# Refining an antibody against a bacterial RNA-binding protein

The target is a small RNA-binding protein, or one domain of it, from the Terrabacteria group. The site combines an exposed β-strand near its C-terminus with a neighbouring helix and loops.

Target sequence: MPIDDDVIRLGQFLKLANLIESGAEAKTVIASGLVRVNDEVELRRGRQLHSGDVVALAGHQVRVVTVG

Starting antibody Fv: VH: EVQLVESGAEVKKPGASVKVSCKASGYTFTRLPIHWVRQAPGQRLEWMGWIDPGSGQTKYSQKFQDRVTITRDTSASTAYMELSSLRSEDTAIYYCARLPSIIPIKGFLLVLLGDVYWGQGTLVTVSS VL: QSALTQPASVSGSPGQSITISCTGTSSDDGEIQLESWFQQHPGKAPKLMLYDGSTRASGVSSRFSGSKSGNTASLTISGLQAEDEADYYCSSLAGSRILVFGGGTKLTVL

This is the structural model for those sequences.
Amino acid sequence: MPIDDDVIRLGQFLKLANLIESGAEAKTVIASGLVRVNDEVELRRGRQLHSGDVVALAGHQVRVVTVG
Amino acid sequence: EVQLVESGAEVKKPGASVKVSCKASGYTFTRLPIHWVRQAPGQRLEWMGWIDPGSGQTKYSQKFQDRVTITRDTSASTAYMELSSLRSEDTAIYYCARLPSIIPIKGFLLVLLGDVYWGQGTLVTVSS
Amino acid sequence: QSALTQPASVSGSPGQSITISCTGTSSDDGEIQLESWFQQHPGKAPKLMLYDGSTRASGVSSRFSGSKSGNTASLTISGLQAEDEADYYCSSLAGSRILVFGGGTKLTVL
């Protein structure tokens, strides 16, 4: 049973970072090209994020840091 | 445009309490923490605590935790800081601010980057 | 949490470089710290200069740079100008979400 809890996906991240209110909103803002990852537009809700990645939406930037 | 507007100057006697307000505008109040920082005349900045306006969760500086209470009214987009048992050394300018912040989640820290905004400061004078 | 130690004052002449140190930025085991630097002119609220270690805030001159080595964060100002005369504060935000300011450094420009 493969388990990897060190990975967070873009759609999940936007909700956890309080940048959106719902998963439906995540799908909309990502598909509309409003989200950047490392200063490049990201259109895939399932984009895997790693430590050091920077996500930008609506004038807010959030950097992911893995604790450990 | 983002603004943090604080309540007016206060003069208090030792032993009293003071409650300073901070009205936020230009952004979604519940999404970002509000910090309280004070500065006595000619002295260093001192962090007092923060509030997450969405949840109401707070964290206080160990120095102030027995005397400070930070609250908010989400319908008014306003945060409050109350400092009790005032003494002359509490004479200071009290700021509310949006500062760089962290959100802890399982296995991750999310570092909130972006612009900093300060209220104009509220002078609280404690004298007999 | 930990105290942050800065020199009380530093000075330099126009055109020179100066460095302000901030010691005590160590973390507990595995705890991330977010370091920031603020500039404060008399009578004004502080202004963010650097955050997240070495990232410049919007509108801040490239003359301001940051670094960290072990337990010490540093702010370097190159090409010193009269307008740089101010108080400078470091801060550290730990994963526990406790924020600490350093004692401040008064920069005098000759």

All structures and outcomes here are computed rather than measured, so real binding may differ. Antibody residues are marked HC (heavy chain) or LC (light chain) and numbered sequentially along each chain; unmarked residues belong to the target.

Initially, CDR-H3 runs alongside the target strand, with HC Gly107, HC Leu109, HC Val111 and HC Leu113 forming backbone hydrogen bonds to Val67, Val65, Arg63 and Gln61, respectively. The intervening side chains rest against a largely hydrophobic surface. Salt bridges join HC Arg31 to Glu21 and LC Asp52 to Arg63. Each trial modifies the current lead, the best design so far, and is compared with it.

## Trial 1: HC Phe108→Tyr/HC Leu109→Ile

HC Phe108→Tyr/HC Leu109→Ile is predicted to impair binding. Within CDR-H3, the tyrosine keeps the ring's contacts with Asp6, Ile8 and Val64 and adds hydrogen bonds to the backbone from Asp6 to Ile8. Isoleucine preserves leucine's contacts, although LC Ile32 loses Val65. The new bonds may not repay the cost of stripping water from a hydroxyl. Neither replacement is kept.

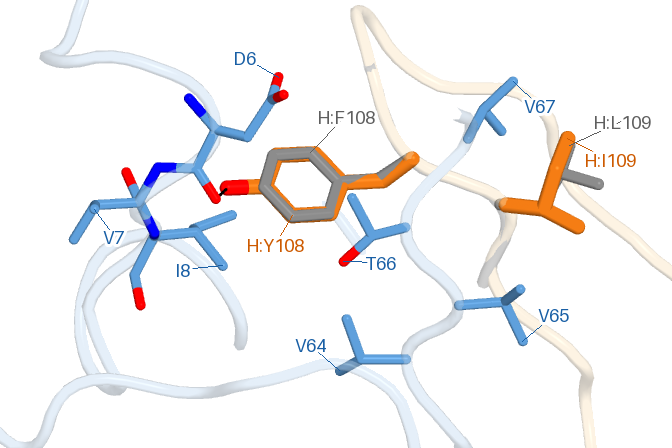
HC Phe108→Tyr/HC Leu109→Ile near Asp6, Ile8 and Val65, with old side chains gray, new ones orange and target residues blue. In every panel, a dashed line is a polar contact in that particular model; a bond that most other predictions lack is treated as absent in the text.

## Trial 2: HC Asp52→Glu/HC Ile105→His/HC Leu109→Ile

The variant assessed here is HC Asp52→Glu/HC Ile105→His/HC Leu109→Ile, and its predicted binding is stronger than the current lead's. The CDR-H2 acid has no lasting target contact in either form, histidine takes over the contact with Leu16, and HC Ile109 maintains the strand pairing. Nearby, HC Phe108 gains Asp5 and HC Leu110 gains Leu16, suggesting a better-seated loop. All three replacements carry forward.

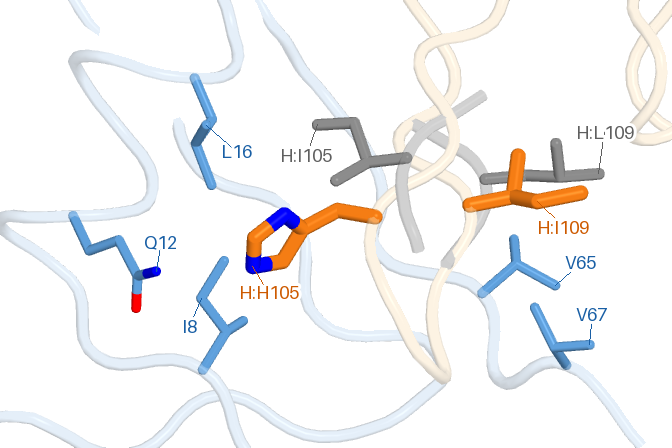
HC Ile105→His/HC Leu109→Ile near Leu16, Val65 and Val67.

## Trial 3: HC Ile103→Trp/HC Gly107→Glu/HC Ile109→Val

With HC Ile103→Trp/HC Gly107→Glu/HC Ile109→Val, predicted binding suffers greatly. These CDR-H3 positions previously met Ala17, Val65 and Val67, but the variant cannot be placed reliably. Tryptophan may crowd the helix, or glutamate may be repelled by Asp5 and Asp6. The current lead stands.

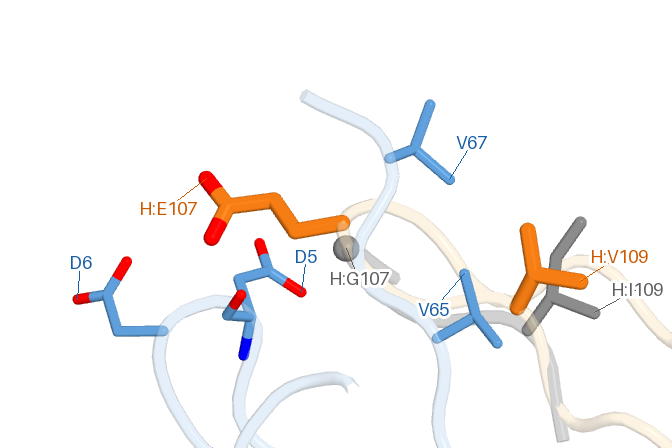
HC Gly107→Glu/HC Ile109→Val near Asp5, Asp6 and Val67.

## Trial 4: HC Phe108→Val/HC Leu110→Val/HC Val111→Leu

HC Phe108→Val/HC Leu110→Val/HC Val111→Leu is expected to impair binding severely. In the current lead, HC Phe108 covers Asp5 through Ile8 and Val64, HC Leu110 reaches Phe13, Leu16 and Ala17, and HC Val111 pairs with Arg63. No dependable complex emerges, perhaps because the shorter valines leave hydrophobic space unfilled. The set is dropped.

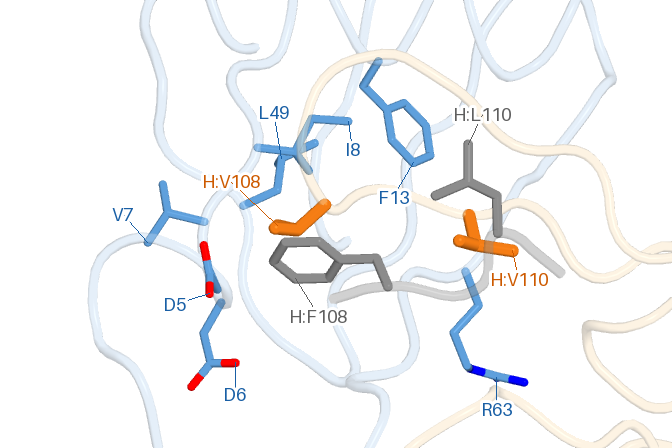
HC Phe108→Val/HC Leu110→Val, overlaid on the earlier pose, near Ile8 and Phe13.

## Trial 5: HC Gly107→Thr/LC Ile32→Leu

Here the variant is HC Gly107→Thr/LC Ile32→Leu, whose modelled binding is far weaker than the current lead's. The glycine bonded to Val67, while the CDR-L1 isoleucine only grazed Thr66. The new arrangement is uncertain, but threonine, which branches next to the backbone, may distort the loop. Neither is retained.

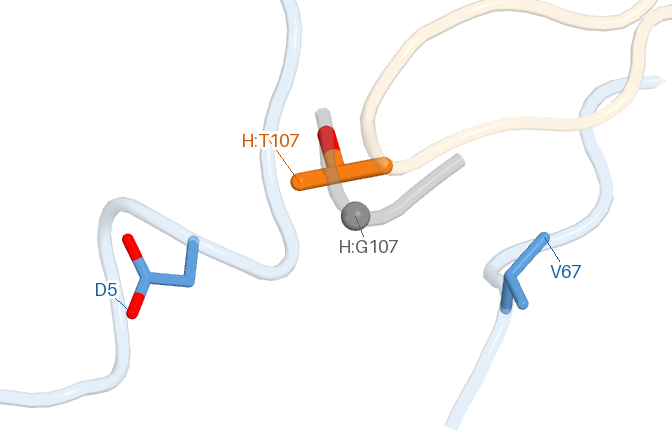
HC Gly107→Thr beside Asp5 and Val67.

## Trial 6: HC Ile109→Leu/HC Leu113→Phe/HC Gly114→Phe

With HC Ile109→Leu/HC Leu113→Phe/HC Gly114→Phe, computed binding falls sharply. The first replacement restores a residue that already paired with Val65. HC Leu113 lay against Gln61 and Arg63, and HC Gly114 had no stable partner. Adjacent rings might overcrowd this end of CDR-H3, though the complex is too uncertain to tell. None is kept.

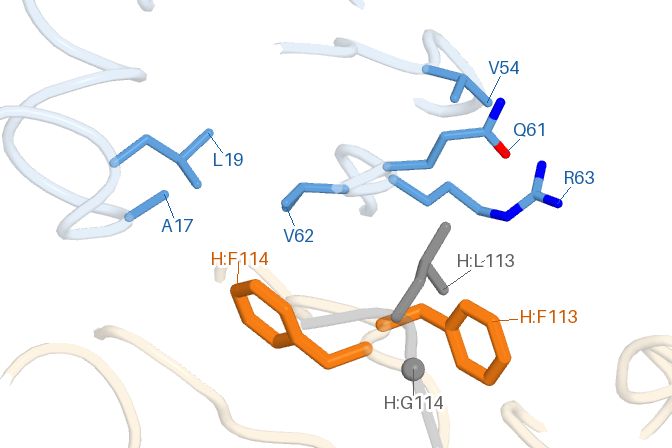
HC Leu113→Phe/HC Gly114→Phe near Val54, Gln61 and Arg63.

## Trial 7: HC Phe108→Gly/HC Leu110→Ile

HC Phe108→Gly/HC Leu110→Ile is predicted to weaken binding greatly. Glycine removes the ring spanning Ile8 and Val64 and loosens the backbone, while isoleucine reshapes the side chain facing Phe13. The antibody finds no convincing position, plausibly because both hydrophobic anchors are disturbed. The pair is discarded.

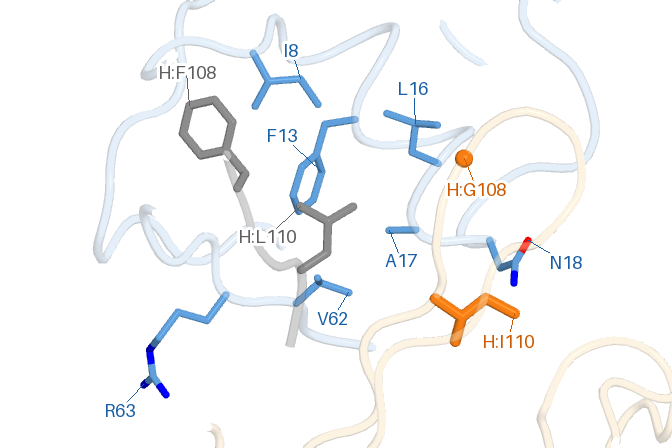
HC Phe108→Gly/HC Leu110→Ile, overlaid on the earlier pose, near Ile8, Phe13 and Leu16.

## Trial 8: HC Leu112→Tyr/LC Ile32→Gly

The variant under assessment is HC Leu112→Tyr/LC Ile32→Gly, and its expected binding exceeds the current lead's. Tyrosine retains leucine's contact with Val62 and extends to Ala17, hydrogen-bonding to its backbone. A ring with a polar tip seems well suited to bridging strand and helix. Glycine gives up the faint Thr66 contact, and HC Phe108 loses Asp5. Both replacements carry forward, their separate contributions unknown.

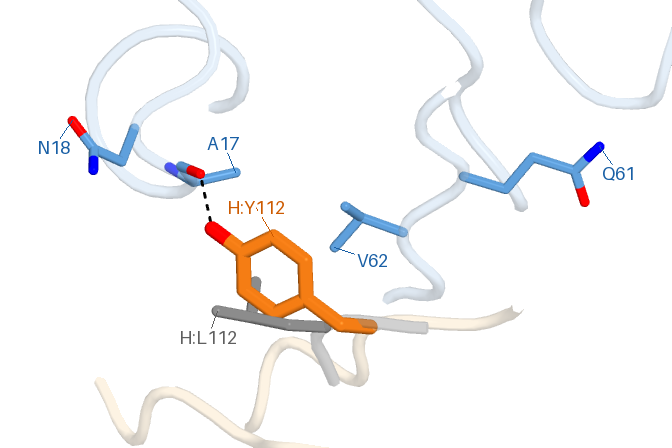
HC Leu112→Tyr beside Ala17 and Val62.

## Trial 9: HC Ile103→Phe/HC Leu113→Asp

With HC Ile103→Phe/HC Leu113→Asp, modelled binding suffers badly. HC Ile103 only brushed Leu16, whereas HC Leu113 nestled against Val54, Gln61 and Arg63. The new contacts are unresolved, but a short, charged aspartate probably covers that surface poorly, despite the nearby arginine. The current lead remains.

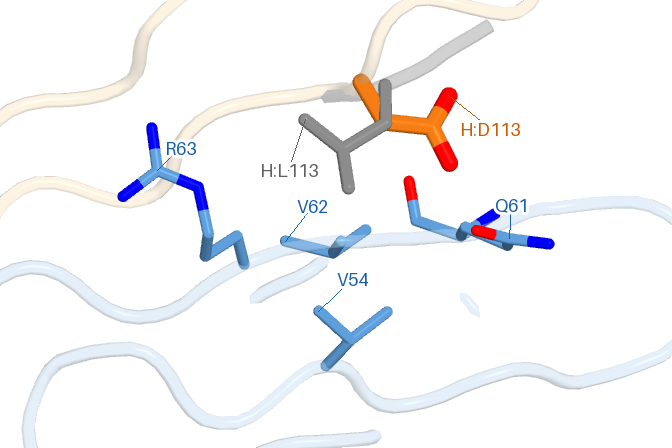
HC Leu113→Asp near Val54, Gln61 and Arg63.

## Trial 10: LC Asp52→Thr/LC Gly95→Arg

LC Asp52→Thr/LC Gly95→Arg is expected to improve binding. In CDR-L2, threonine trades the Arg63 salt bridge for a glancing contact. In CDR-L3, arginine just reaches Val67, where glycine had no steady partner. HC Tyr112 also loses some packing against Ala17. These contacts do not explain the gain, but the salt bridge appears dispensable. Both replacements join the current lead.

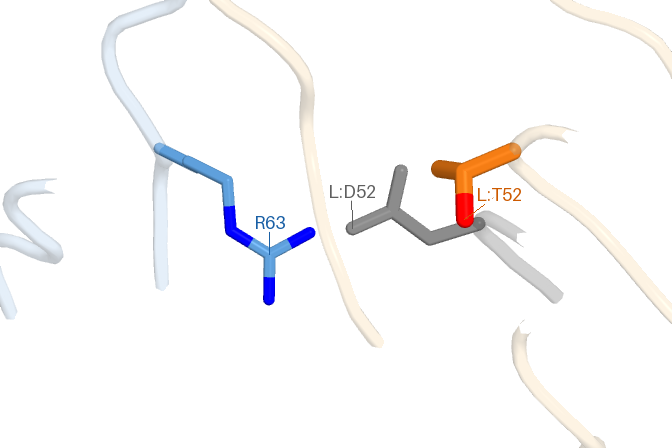
LC Asp52→Thr beside Arg63.

## Trial 11: HC Gly107→Met/LC Gly32→Leu

This variant carries HC Gly107→Met/LC Gly32→Leu, and its predicted binding is about on par with the current lead's. Methionine preserves the backbone bond to Val67 and adds contact with Asp6, while leucine loses glycine's marginal touch on Val67. HC position 107 can apparently accommodate a flexible, unbranched, uncharged side chain. Neither replacement is adopted.

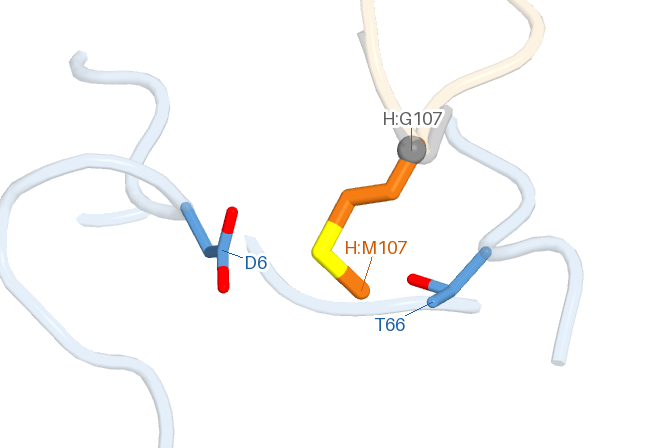
HC Gly107→Met near Asp6 and Thr66.

## Trial 12: HC Leu32→Tyr/HC His105→Arg

With HC Leu32→Tyr/HC His105→Arg, predicted binding drops steeply. The CDR-H1 tyrosine meets His60 as leucine did. Arginine exchanges histidine's packing against Ile8 and Leu16 for a hydrogen bond to the Leu16 backbone. Bonding around Asn18 rearranges, and HC Ile103 leaves Ala17. Lost hydrophobic coverage may outweigh the polar gains. The pair is dropped.

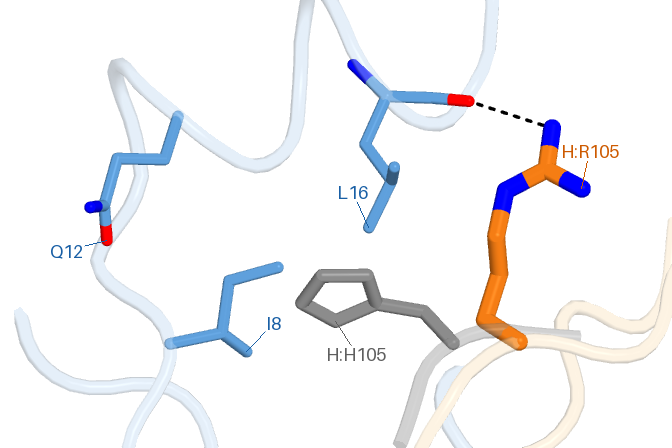
HC His105→Arg near Ile8, Gln12 and Leu16.

## Trial 13: HC Ile109→Val/HC Val111→Ile/HC Leu113→Phe

HC Ile109→Val/HC Val111→Ile/HC Leu113→Phe is predicted to impair binding greatly. Strand pairing survives, side-chain contact with Val65 passes from HC position 109 to HC Ile111, and phenylalanine adds Val62. Other gains include a salt bridge from HC Arg31 to Glu25, although HC Ile103 loses Ala17. The contacts offer no clear reason for so large a decline. Nothing carries forward.

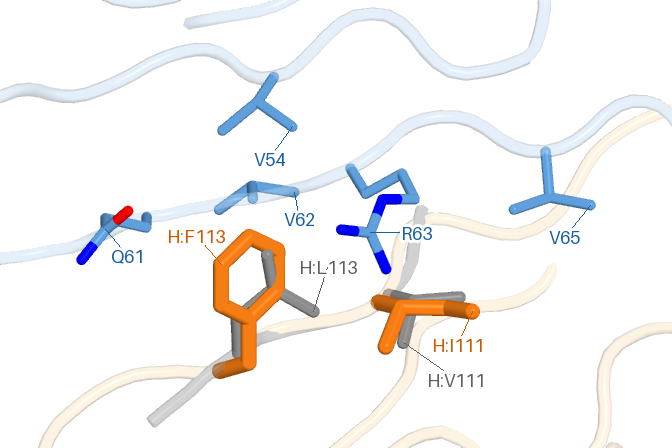
HC Val111→Ile/HC Leu113→Phe near Val54, Val62 and Val65.

## Trial 14: HC Leu110→Met/HC Leu113→Phe

The variant here is HC Leu110→Met/HC Leu113→Phe, and its computed binding is much weaker than the current lead's. Methionine keeps the helix contacts but loses Val62, which phenylalanine picks up. Ala17 gains packing from HC Tyr112 and loses it from HC Ile103. The recurring HC Phe113 may displace the loop, though it is never tested alone. Both are discarded.

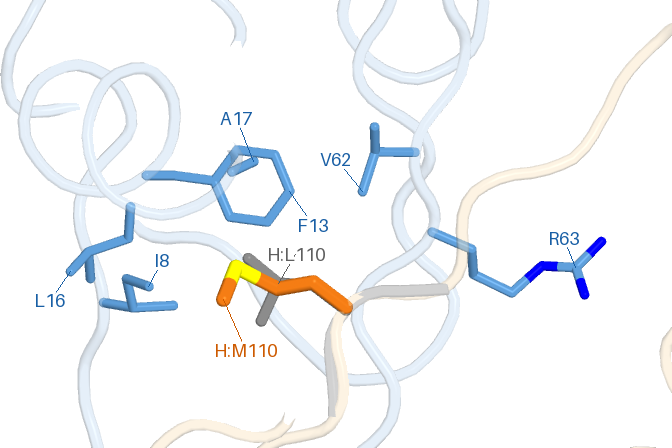
HC Leu110→Met near Phe13, Leu16, Ala17 and Val62.

## Trial 15: HC Arg31→Gln/HC Phe108→Gly

With HC Arg31→Gln/HC Phe108→Gly, expected binding suffers severely. The CDR-H1 arginine lay along Leu19 and Ile20, its backbone bonded to Asn18, while the ring covered Asp6, Ile8 and Val64. No trustworthy arrangement remains. Losing the ring is again a plausible cause, though the shorter glutamine may contribute. The current lead stands.

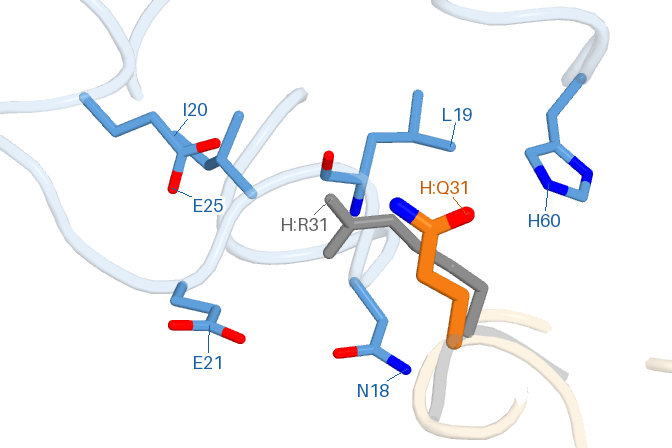
HC Arg31→Gln, overlaid on the earlier pose, near Asn18, Leu19 and Ile20.

## Trial 16: HC Ile103→Pro/HC Leu113→Ser

HC Ile103→Pro/HC Leu113→Ser is expected to weaken binding sharply. Isoleucine rested on Ala17 and leucine on Val54, Gln61 and Arg63; the variant's placement is uncertain. Proline may constrain CDR-H3 unfavorably, and small, polar serine may leave Val54 exposed. Neither is kept.

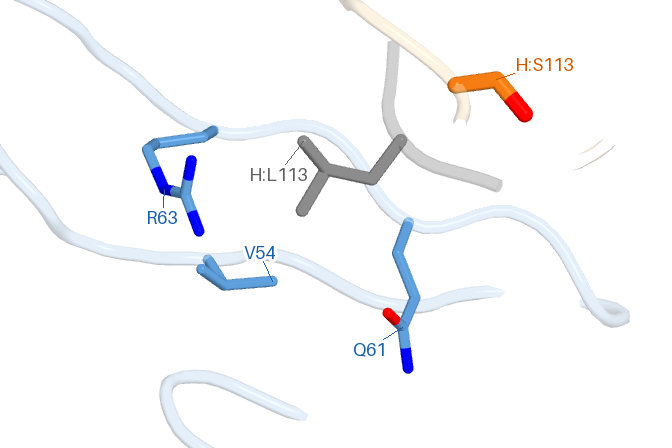
HC Leu113→Ser, overlaid on the earlier pose, near Val54, Gln61 and Arg63.

## Trial 17: HC Phe108→Gln/HC Leu113→Arg/LC Thr52→Ala

Under assessment is HC Phe108→Gln/HC Leu113→Arg/LC Thr52→Ala, whose predicted binding is far weaker than the current lead's. The strand pairing slips by one residue, so HC Gln108 bonds to Val67 and HC Leu110 to Val65. Arginine turns toward Ala17 and Val62, alanine settles against Arg63, and CDR-H1 loses contacts with Asn18, Leu19 and His60. The replaced hydrophobic side chains probably help set the loop's alignment. The set is dropped.

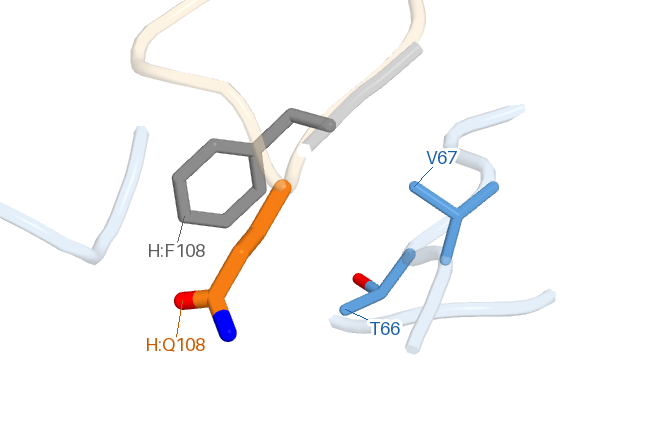
HC Phe108→Gln near Thr66 and Val67, with the earlier antibody overlaid on the new pose.

## The resulting design

The best design comes from trial 10, and its predicted binding is far better than the starting antibody's. It carries HC Asp52→Glu/HC Ile105→His/HC Leu109→Ile/HC Leu112→Tyr and LC Ile32→Gly/LC Asp52→Thr/LC Gly95→Arg.

Final sequence: VH: EVQLVESGAEVKKPGASVKVSCKASGYTFTRLPIHWVRQAPGQRLEWMGWIEPGSGQTKYSQKFQDRVTITRDTSASTAYMELSSLRSEDTAIYYCARLPSIIPHKGFILVYLGDVYWGQGTLVTVSS VL: QSALTQPASVSGSPGQSITISCTGTSSDDGEGQLESWFQQHPGKAPKLMLYTGSTRASGVSSRFSGSKSGNTASLTISGLQAEDEADYYCSSLARSRILVFGGGTKLTVL

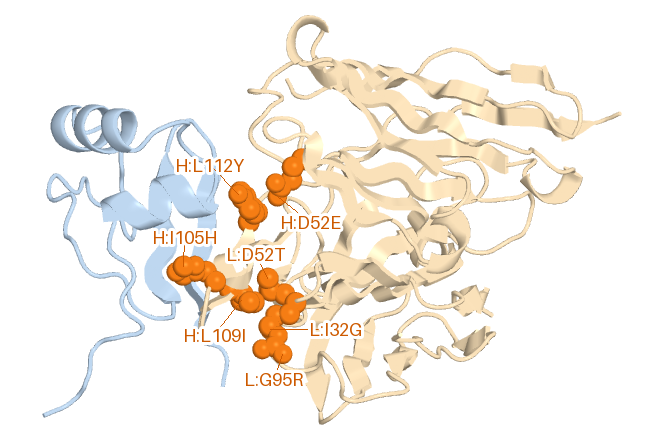
The final complex, with the target pale blue, the antibody pale orange and side chains that differ from the start as orange spheres.

## What this target wants from a binder

The predictions favor a CDR-H3 that pairs its backbone with the target strand through HC positions 107, 109, 111 and 113. Its preferred hydrophobic anchors are HC Phe108 against Ile8 and Val64, HC Leu110 against Phe13, Leu16 and Ala17, and HC Leu113 against Val54. HC Tyr112 adds a polar link to Ala17, while HC Ile103 and HC His105 cover the helix and CDR-H1 meets Asn18 through Ile20. The light chain needs little direct contact.

Because replacements came in groups, individual preferences remain inferences. The predictions argue against shrinking the anchors or making them polar, and against phenylalanine at HC position 113, arginine at HC position 105, and threonine or glutamate at HC position 107. They favor preserving strand alignment and hydrophobic fit over simply adding contacts.